A binder for this site on a Micrococcales N-acetyltransferase has to cover exposed aromatic and aliphatic side chains while accommodating the polar and charged groups among them. Burying greasy surface is generally favorable, but burying a polar group without a partner has a cost.

Target sequence: MSDPVIEVTDNPAEHRYDITVDGAPAGFSAYRDTTAPRGGGSGSGEGDAPGGGSSDPAQQRILYHTVIDEAFSGQGLASRHTRDAIAASVTEGYRVVPLCPYVKSWVGKHDEFADHVDPVSSAHLALFS

Starting nanobody: QVQLQESGGGLVQAGGSLRLSCAASGNIPSITINGWYRQAPGKEREFVAGIVDKFDYYADSVKGRFTISRDNAKNTVYLQMNSLKPEDTAVYYCAAFLFRSPQTYWGQGTQVTVSS

Predicted starting complex, target first:
Amino acid sequence: MSDPVIEVTDNPAEHRYDITVDGAPAGFSAYRDTTAPRGGGSGSGEGDAPGGGSSDPAQQRILYHTVIDEAFSGQGLASRHTRDAIAASVTEGYRVVPLCPYVKSWVGKHDEFADHVDPVSSAHLALFS
Amino acid sequence: QVQLQESGGGLVQAGGSLRLSCAASGNIPSITINGWYRQAPGKEREFVAGIVDKFDYYADSVKGRFTISRDNAKNTVYLQMNSLKPEDTAVYYCAAFLFRSPQTYWGQGTQVTVSS
Repeated sequence: MSDPVIEVTDNPAEHRYDITVDGAPAGFSAYRDTTAPRGGGSGSGEGDAPGGGSSDPAQQRILYHTVIDEAFSGQGLASRHTRDAIAASVTEGYRVVPLCPYVKSWVGKHDEFADHVDPVSSAHLALFS
Repeated sequence: QVQLQESGGGLVQAGGSLRLSCAASGNIPSITINGWYRQAPGKEREFVAGIVDKFDYYADSVKGRFTISRDNAKNTVYLQMNSLKPEDTAVYYCAAFLFRSPQTYWGQGTQVTVSS
């Protein structure tokens, strides 16, 4: 039994995904949610939603800061946490915006969630003002 | 506590260039998001450019004309403004968002005036 138990859980009160290793806090991925703007003078997005042509704007989760405790560095935890945070965000119905430089690099190297990732835009940076 | 100080504003003819600087001082952890904003008289403050690590982002109105950059050794962020237009006239503010606090710090602003 030498393999550690690694868990990623949503912490909505703190707006982050926490990662633990054998129950010990090992880091987090902070997020901020926003609604994607509707297409301005262009057609509306339109979906497969039941009930017909919805124009509801997409919900976006901006992953903006990833922290892995130094005691756990070098174990691939940043990559594992990033994957699990993206997966959790997608499962909860969000499109992912990779503002965190580590997450942006990660999605550039892994296509697993490509259909669920939105590019970072100036509107996203403006939220941090 | 972080303090930001802009410099480099002034009066310039349309088509000209200016380089704004934003020096940070005080107790500065790694700054993750730096930005430039501007506010023209009677208008809301608007995003101009931002930089996160090595990735830079621009408002559509300045894309291709303005360039943001950062010198980490000097704790200074720059905005190179080329091909200036009268509609770029505004007070320019730099901002730094520090994730650990999480809090945005603002400079006092520097006036840029572009004459036609």

All structures and binding outcomes here are computed, not measured. Numbering runs sequentially along each chain, without an antibody scheme, and residues belong to the binder unless marked as the target's.

Initially, CDR2 residues V52 and D53 meet target P101, F55 meets target K104, and Y57 covers target V120 and L125. In CDR3, F97 and F99 lie across target Y64, H65 and F128. I33, T104 and framework residues Y37, F47 and W106 line the target's C-terminal stretch.

## Variant 1: positions 55 and 97

F55->D/F97->Y in the binder is expected to raise affinity for the target. Where F55 only rested against target K104, D55 adds a salt bridge. Y97 keeps the ring contacts with target Y64 and F128 and gains a hydrogen bond to the former. Either polar pairing could explain the gain, and both mutations carry forward.

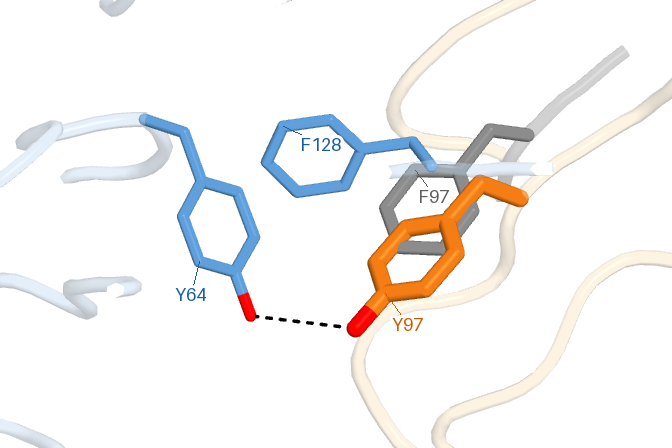
F97->Y, with the old side chain gray, the new one orange, and target Y64 and F128 blue. In every panel, a dashed line is a polar contact in that particular model; a bond that most other predictions lack is treated as absent in the text.

## Variant 2: positions 28, 97, 99 and 104

In mutant I28->L/Y97->F/F99->P/T104->V, predicted target binding is greatly diminished. Removing two hydroxyls costs the hydrogen bonds from Y97 to target Y64 and from T104 to the backbone of target F128. P99 keeps target H65 but loses target F28, while position 28 stays uninvolved. The binder shifts, and new backbone hydrogen bonds to target H65 apparently fail to compensate.

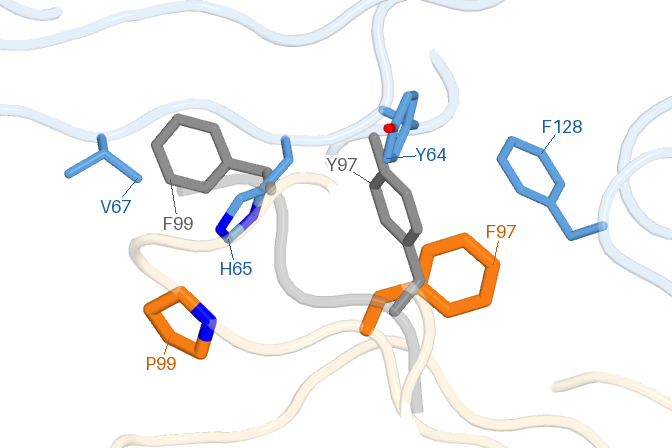
Y97->F/F99->P near target Y64, H65 and F128, with the old binder laid onto the new pose.

## Variant 3: positions 55, 97 and 99

Due to D55->T/Y97->N/F99->L, the modelled interaction is severely undermined. No reliable binding arrangement emerges, so the new contacts are unknown. Plausibly, threonine lacks the charge that suits target K104, and the other mutations strip two rings from the aromatic patch around target Y64 and H65.

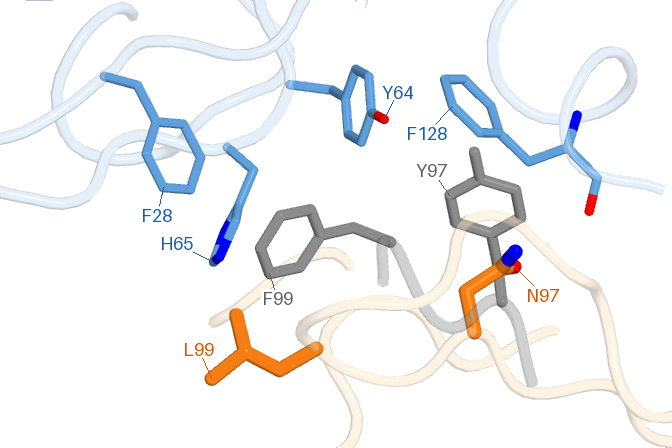
F99->L/Y97->N laid onto the earlier pose, near target F28, Y64, H65 and F128.

## Variant 4: positions 55, 57, 99 and 104

As a result of D55->W/Y57->M/F99->A/T104->L, much predicted affinity is lost. The binder cannot be placed with confidence. The mutations remove the salt-bridging acid, the hydroxyl of T104, the F99 ring and the Y57 ring that covers target L99, V120 and L125. Their separate costs are unknown.

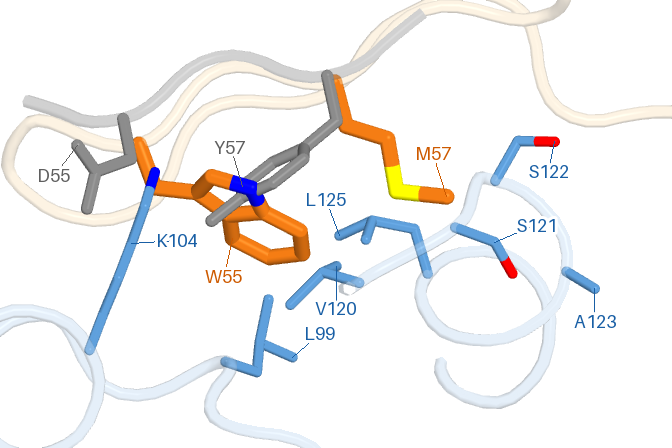
Y57->M/D55->W laid onto the earlier pose, near target L99, K104, V120 and L125.

## Variant 5: positions 32, 53 and 59

T32->N/D53->W/A59->Y is expected to lower affinity. N32 gives up threonine's contacts with target Y64 and H65. The added rings seem to buy little: W53 meets target P101 as aspartate did, and Y59, like alanine, only grazes target S122. Elsewhere, V52 and Y97 lose some packing, and T104 loses its hydrogen bond.

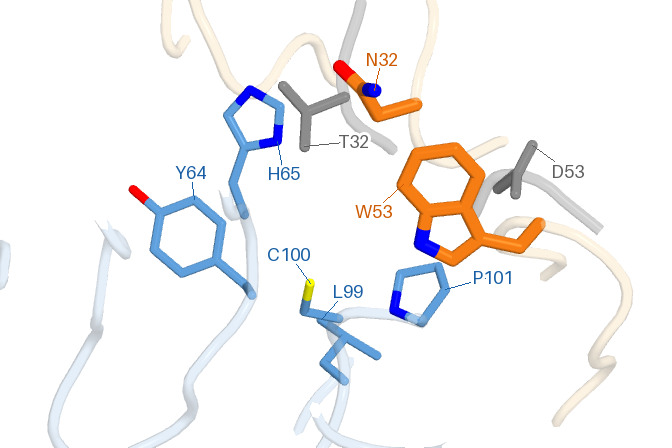
D53->W/T32->N near target Y64, H65 and P101.

## Variant 6: positions 34, 97 and 102

For mutant N34->M/Y97->F/P102->L, computed binding is diminished. L102 reaches target Y64, which proline did not, but F97 loses both packing and hydrogen bonding to that residue. The T104 hydrogen bond also disappears, and position 34 has no lasting contact either way. One greasy contact seems a poor exchange for these losses.

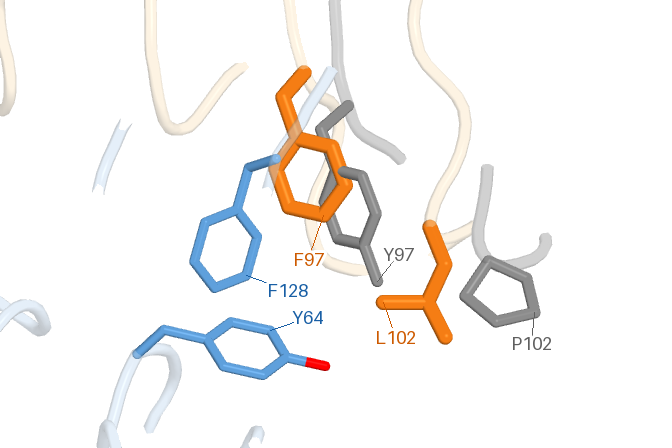
Y97->F/P102->L beside target Y64 and F128.

## Variant 7: positions 31, 99, 102 and 104

Due to I31->D/F99->P/P102->R/T104->V, the predicted interaction is reinforced. Two idle positions join the interface: D31 rests against target H65, and R102 hydrogen-bonds to target Y64 and the backbone of target E14 and H15. Arginine's reach and multiple donors suit such a polar cluster. P99 trades target F28 for target Y64, and V104 keeps target S129 but forfeits threonine's hydrogen bond.

P99 and V104 also appear in variant 2, so their value probably depends on context. All four mutations enter the best design so far.

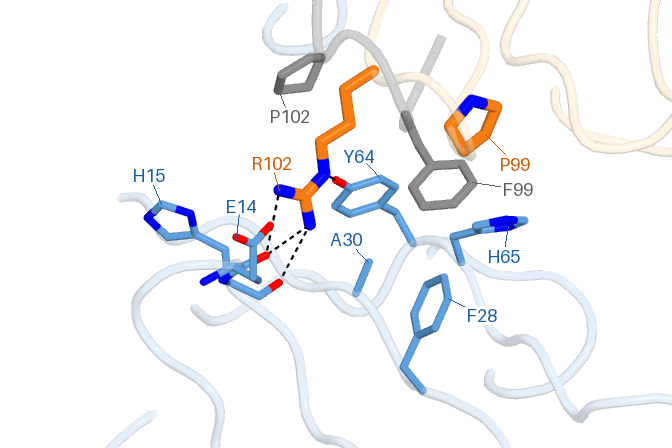
F99->P/P102->R near target E14, H15, F28, Y64 and H65.

## Variant 8: positions 30 and 100

As a result of S30->R/R100->A, predicted affinity is neither appreciably gained nor lost. R30 just reaches target P101, and trimming R100 removes only a glancing contact with target V67. Both positions look peripheral here. D31 switches from packing to hydrogen bonding with target H65. Neither mutation is kept.

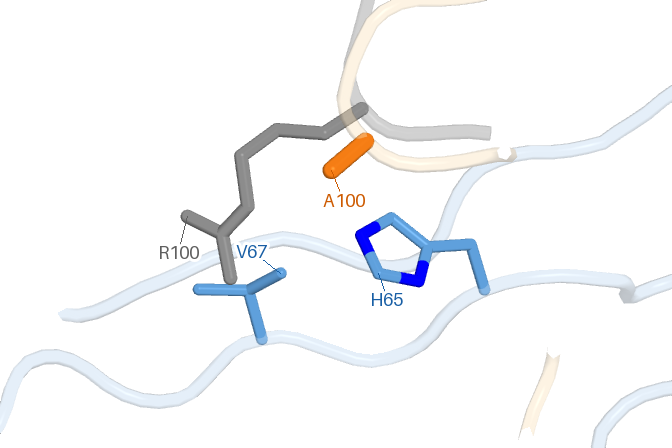
R100->A beside target H65 and V67.

## Variant 9: positions 33, 53 and 102

I33->Q/D53->E/R102->Y is expected to lower affinity sharply. The binder docks differently. Q33 leaves target F128 to hydrogen-bond with the backbone of target T66, and E53 leaves target P101 to brush target I68. Y102 lies against target A30 without any of arginine's hydrogen bonds. Losing a hydrophobic contact and a polar anchor together may dislodge the earlier arrangement.

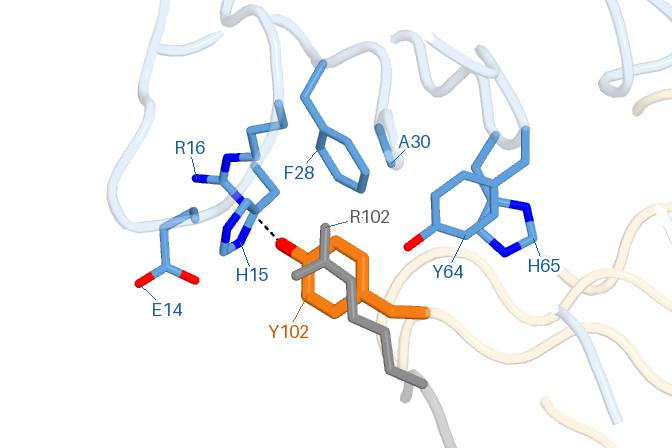
R102->Y near target E14, H15, A30 and Y64.

## Variant 10: positions 57, 59, 97 and 100

In mutant Y57->M/A59->T/Y97->M/R100->Q, modelled binding is greatly diminished, and no trustworthy complex emerges. A59 and R100 only skim the target, so the tyrosines are the likelier losses. Flexible methionine may substitute poorly for their broad rings against target V120 and L125, and target Y64 and F128.

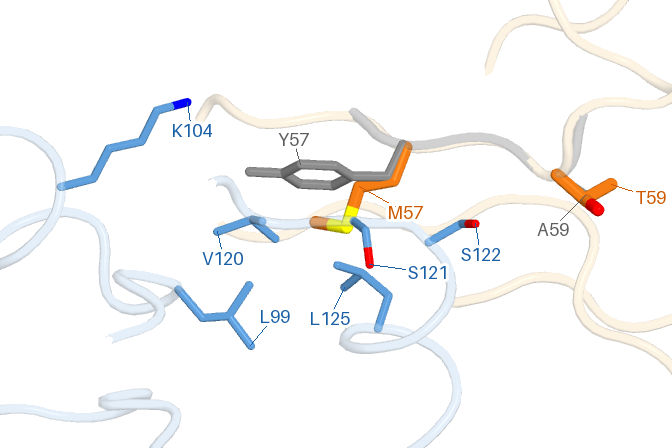
Y57->M/A59->T laid onto the earlier pose, near target V120, S122 and L125.

## Variant 11: positions 53 and 97

Due to D53->N/Y97->M, the computed interaction is badly undermined. Yet N53 still meets target P101, and M97 still meets target Y64 and F128, so the contacts do not explain the drop. The lost charge, the lost ring or both could matter.

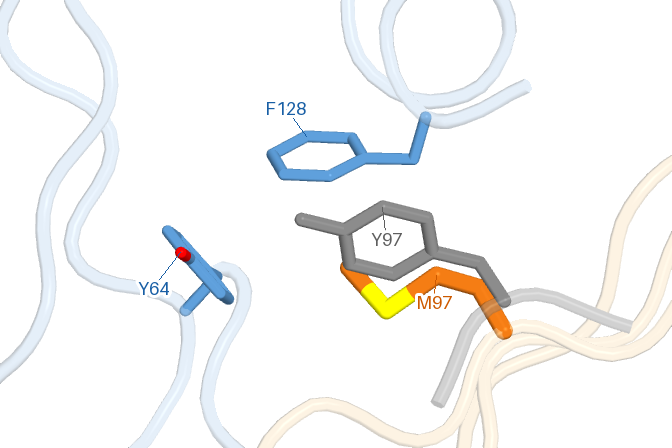
Y97->M beside target Y64 and F128.

## Variant 12: positions 31, 55, 57 and 104

As a result of D31->Q/D55->W/Y57->W/V104->Y, a large loss of affinity is predicted. The binder's placement is uncertain. The acids facing target H65 and K104 are gone, and larger rings may crowd the surface around target V120, L125 and S129.

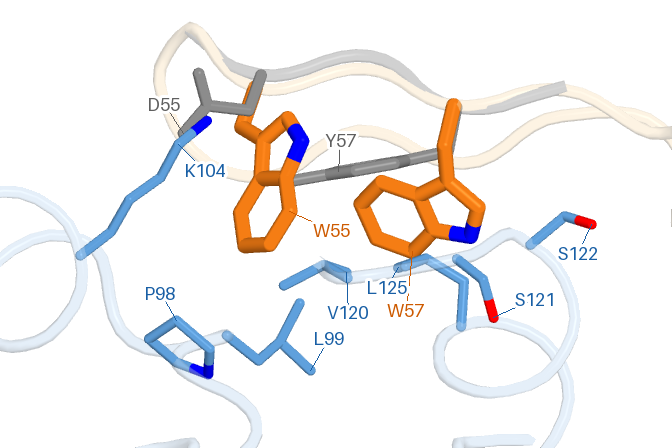
D55->W/Y57->W laid onto the earlier pose, near target K104, V120 and L125.

## Variant 13: positions 55 and 102

D55->A/R102->F is expected to lower affinity greatly. A55 loses the salt bridge and scarcely reaches target K104. F102 only brushes target Y64 and cannot reproduce arginine's hydrogen bonds. This suggests that the charged side chains matter, although it does not separate their contributions.

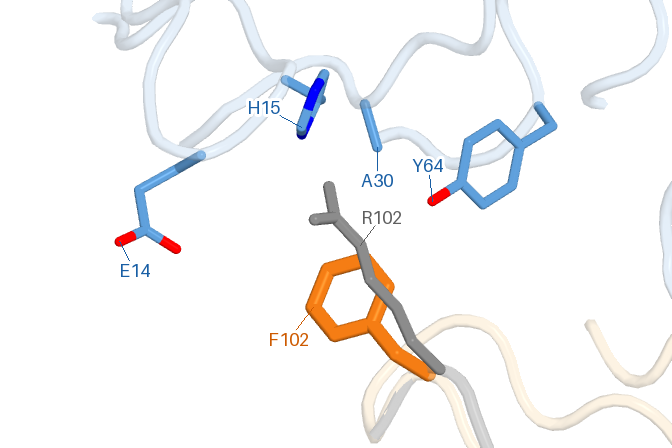
R102->F near target E14, H15, A30 and Y64.

## Variant 14: positions 28 and 101

For mutant I28->L/S101->V, predicted binding is roughly preserved. Neither position holds a stable target contact before or after, which probably explains the tolerance and makes I28->L an unlikely culprit in variant 2. The best design so far stays unchanged.

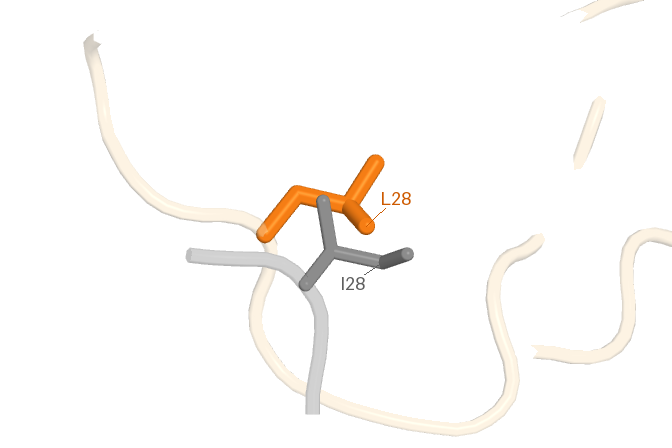
I28->L, with no target residue close enough to draw.

## Variant 15: positions 57, 59, 99 and 102

Due to Y57->W/A59->E/P99->Y/R102->L, the modelled interaction is severely undermined. There is no dependable structure to inspect. Leucine cannot supply arginine's hydrogen bonds, and tryptophan may fit poorly against target V120 and L125. A ring at 99 is harder to blame, since earlier designs accommodate phenylalanine there.

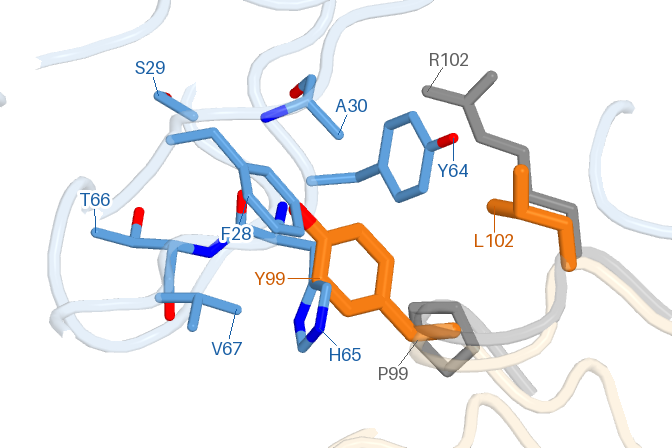
P99->Y/R102->L laid onto the earlier pose, near target F28, A30, Y64 and H65.

## Variant 16: positions 29, 30 and 32

As a result of P29->A/S30->R/T32->D, predicted affinity is gained. R30 settles against target P101, where serine had no lasting contact. D31 now touches that proline too and hydrogen-bonds to target H65, while I33 gains target L125.

Positions 29 and 32 make no steady contact before or after. Because variant 8 has R30 and the same D31 hydrogen bond without a gain, A29 and D32 may help indirectly by reshaping CDR1. All three mutations are kept.

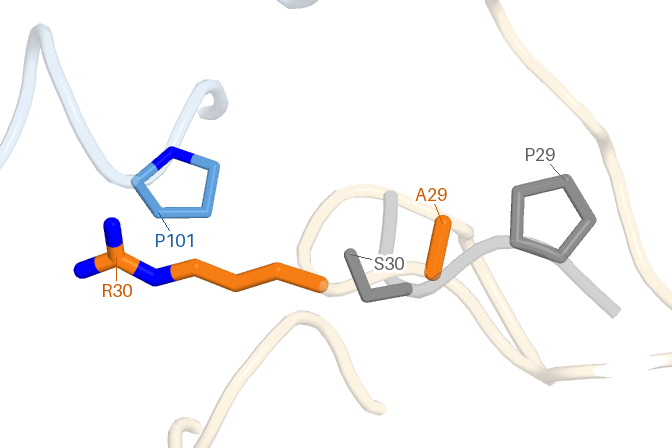
S30->R/P29->A near target P101.

## The resulting design and its lessons

The overall best design combines variants 1, 7 and 16 and is predicted to bind far better than the start, with a confidently modelled interface.

Final sequence: QVQLQESGGGLVQAGGSLRLSCAASGNIARDDINGWYRQAPGKEREFVAGIVDKDDYYADSVKGRFTISRDNAKNTVYLQMNSLKPEDTAVYYCAAYLPRSRQVYWGQGTQVTVSS

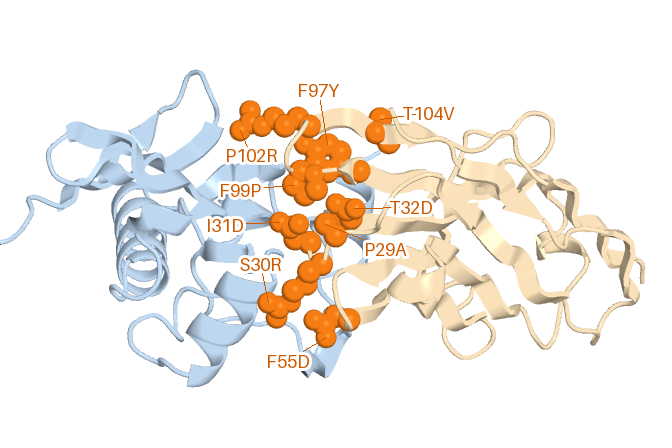
The final complex, with the target pale blue, the binder pale orange and side chains that differ from the start as orange spheres.

Since mutations always come in groups, preferences at single positions remain inferences. The predictions favor a hydrophobic center: Y97 against target Y64 and F128, and Y57 against target V120 through S122 and L125. Y97 no longer shows its early hydrogen bond, so its packing may be what counts. I33, F47 and V52 add nonpolar cover around target L125, compact P99 fits against target Y64 and H65, and Y37, V104 and W106 meet target S129.

Around that center, the predictions favor matched polar groups: an acid at 55 for target K104, arginine at 102 for target Y64 and the backbone of target E14, and aspartate at 31 for target H65, with R30 alongside on target P101. They disfavor combinations that replace Y57 or Y97, remove the charge at 55 or 102, or substitute D53, and they give no support for adding tryptophan bulk to CDR2.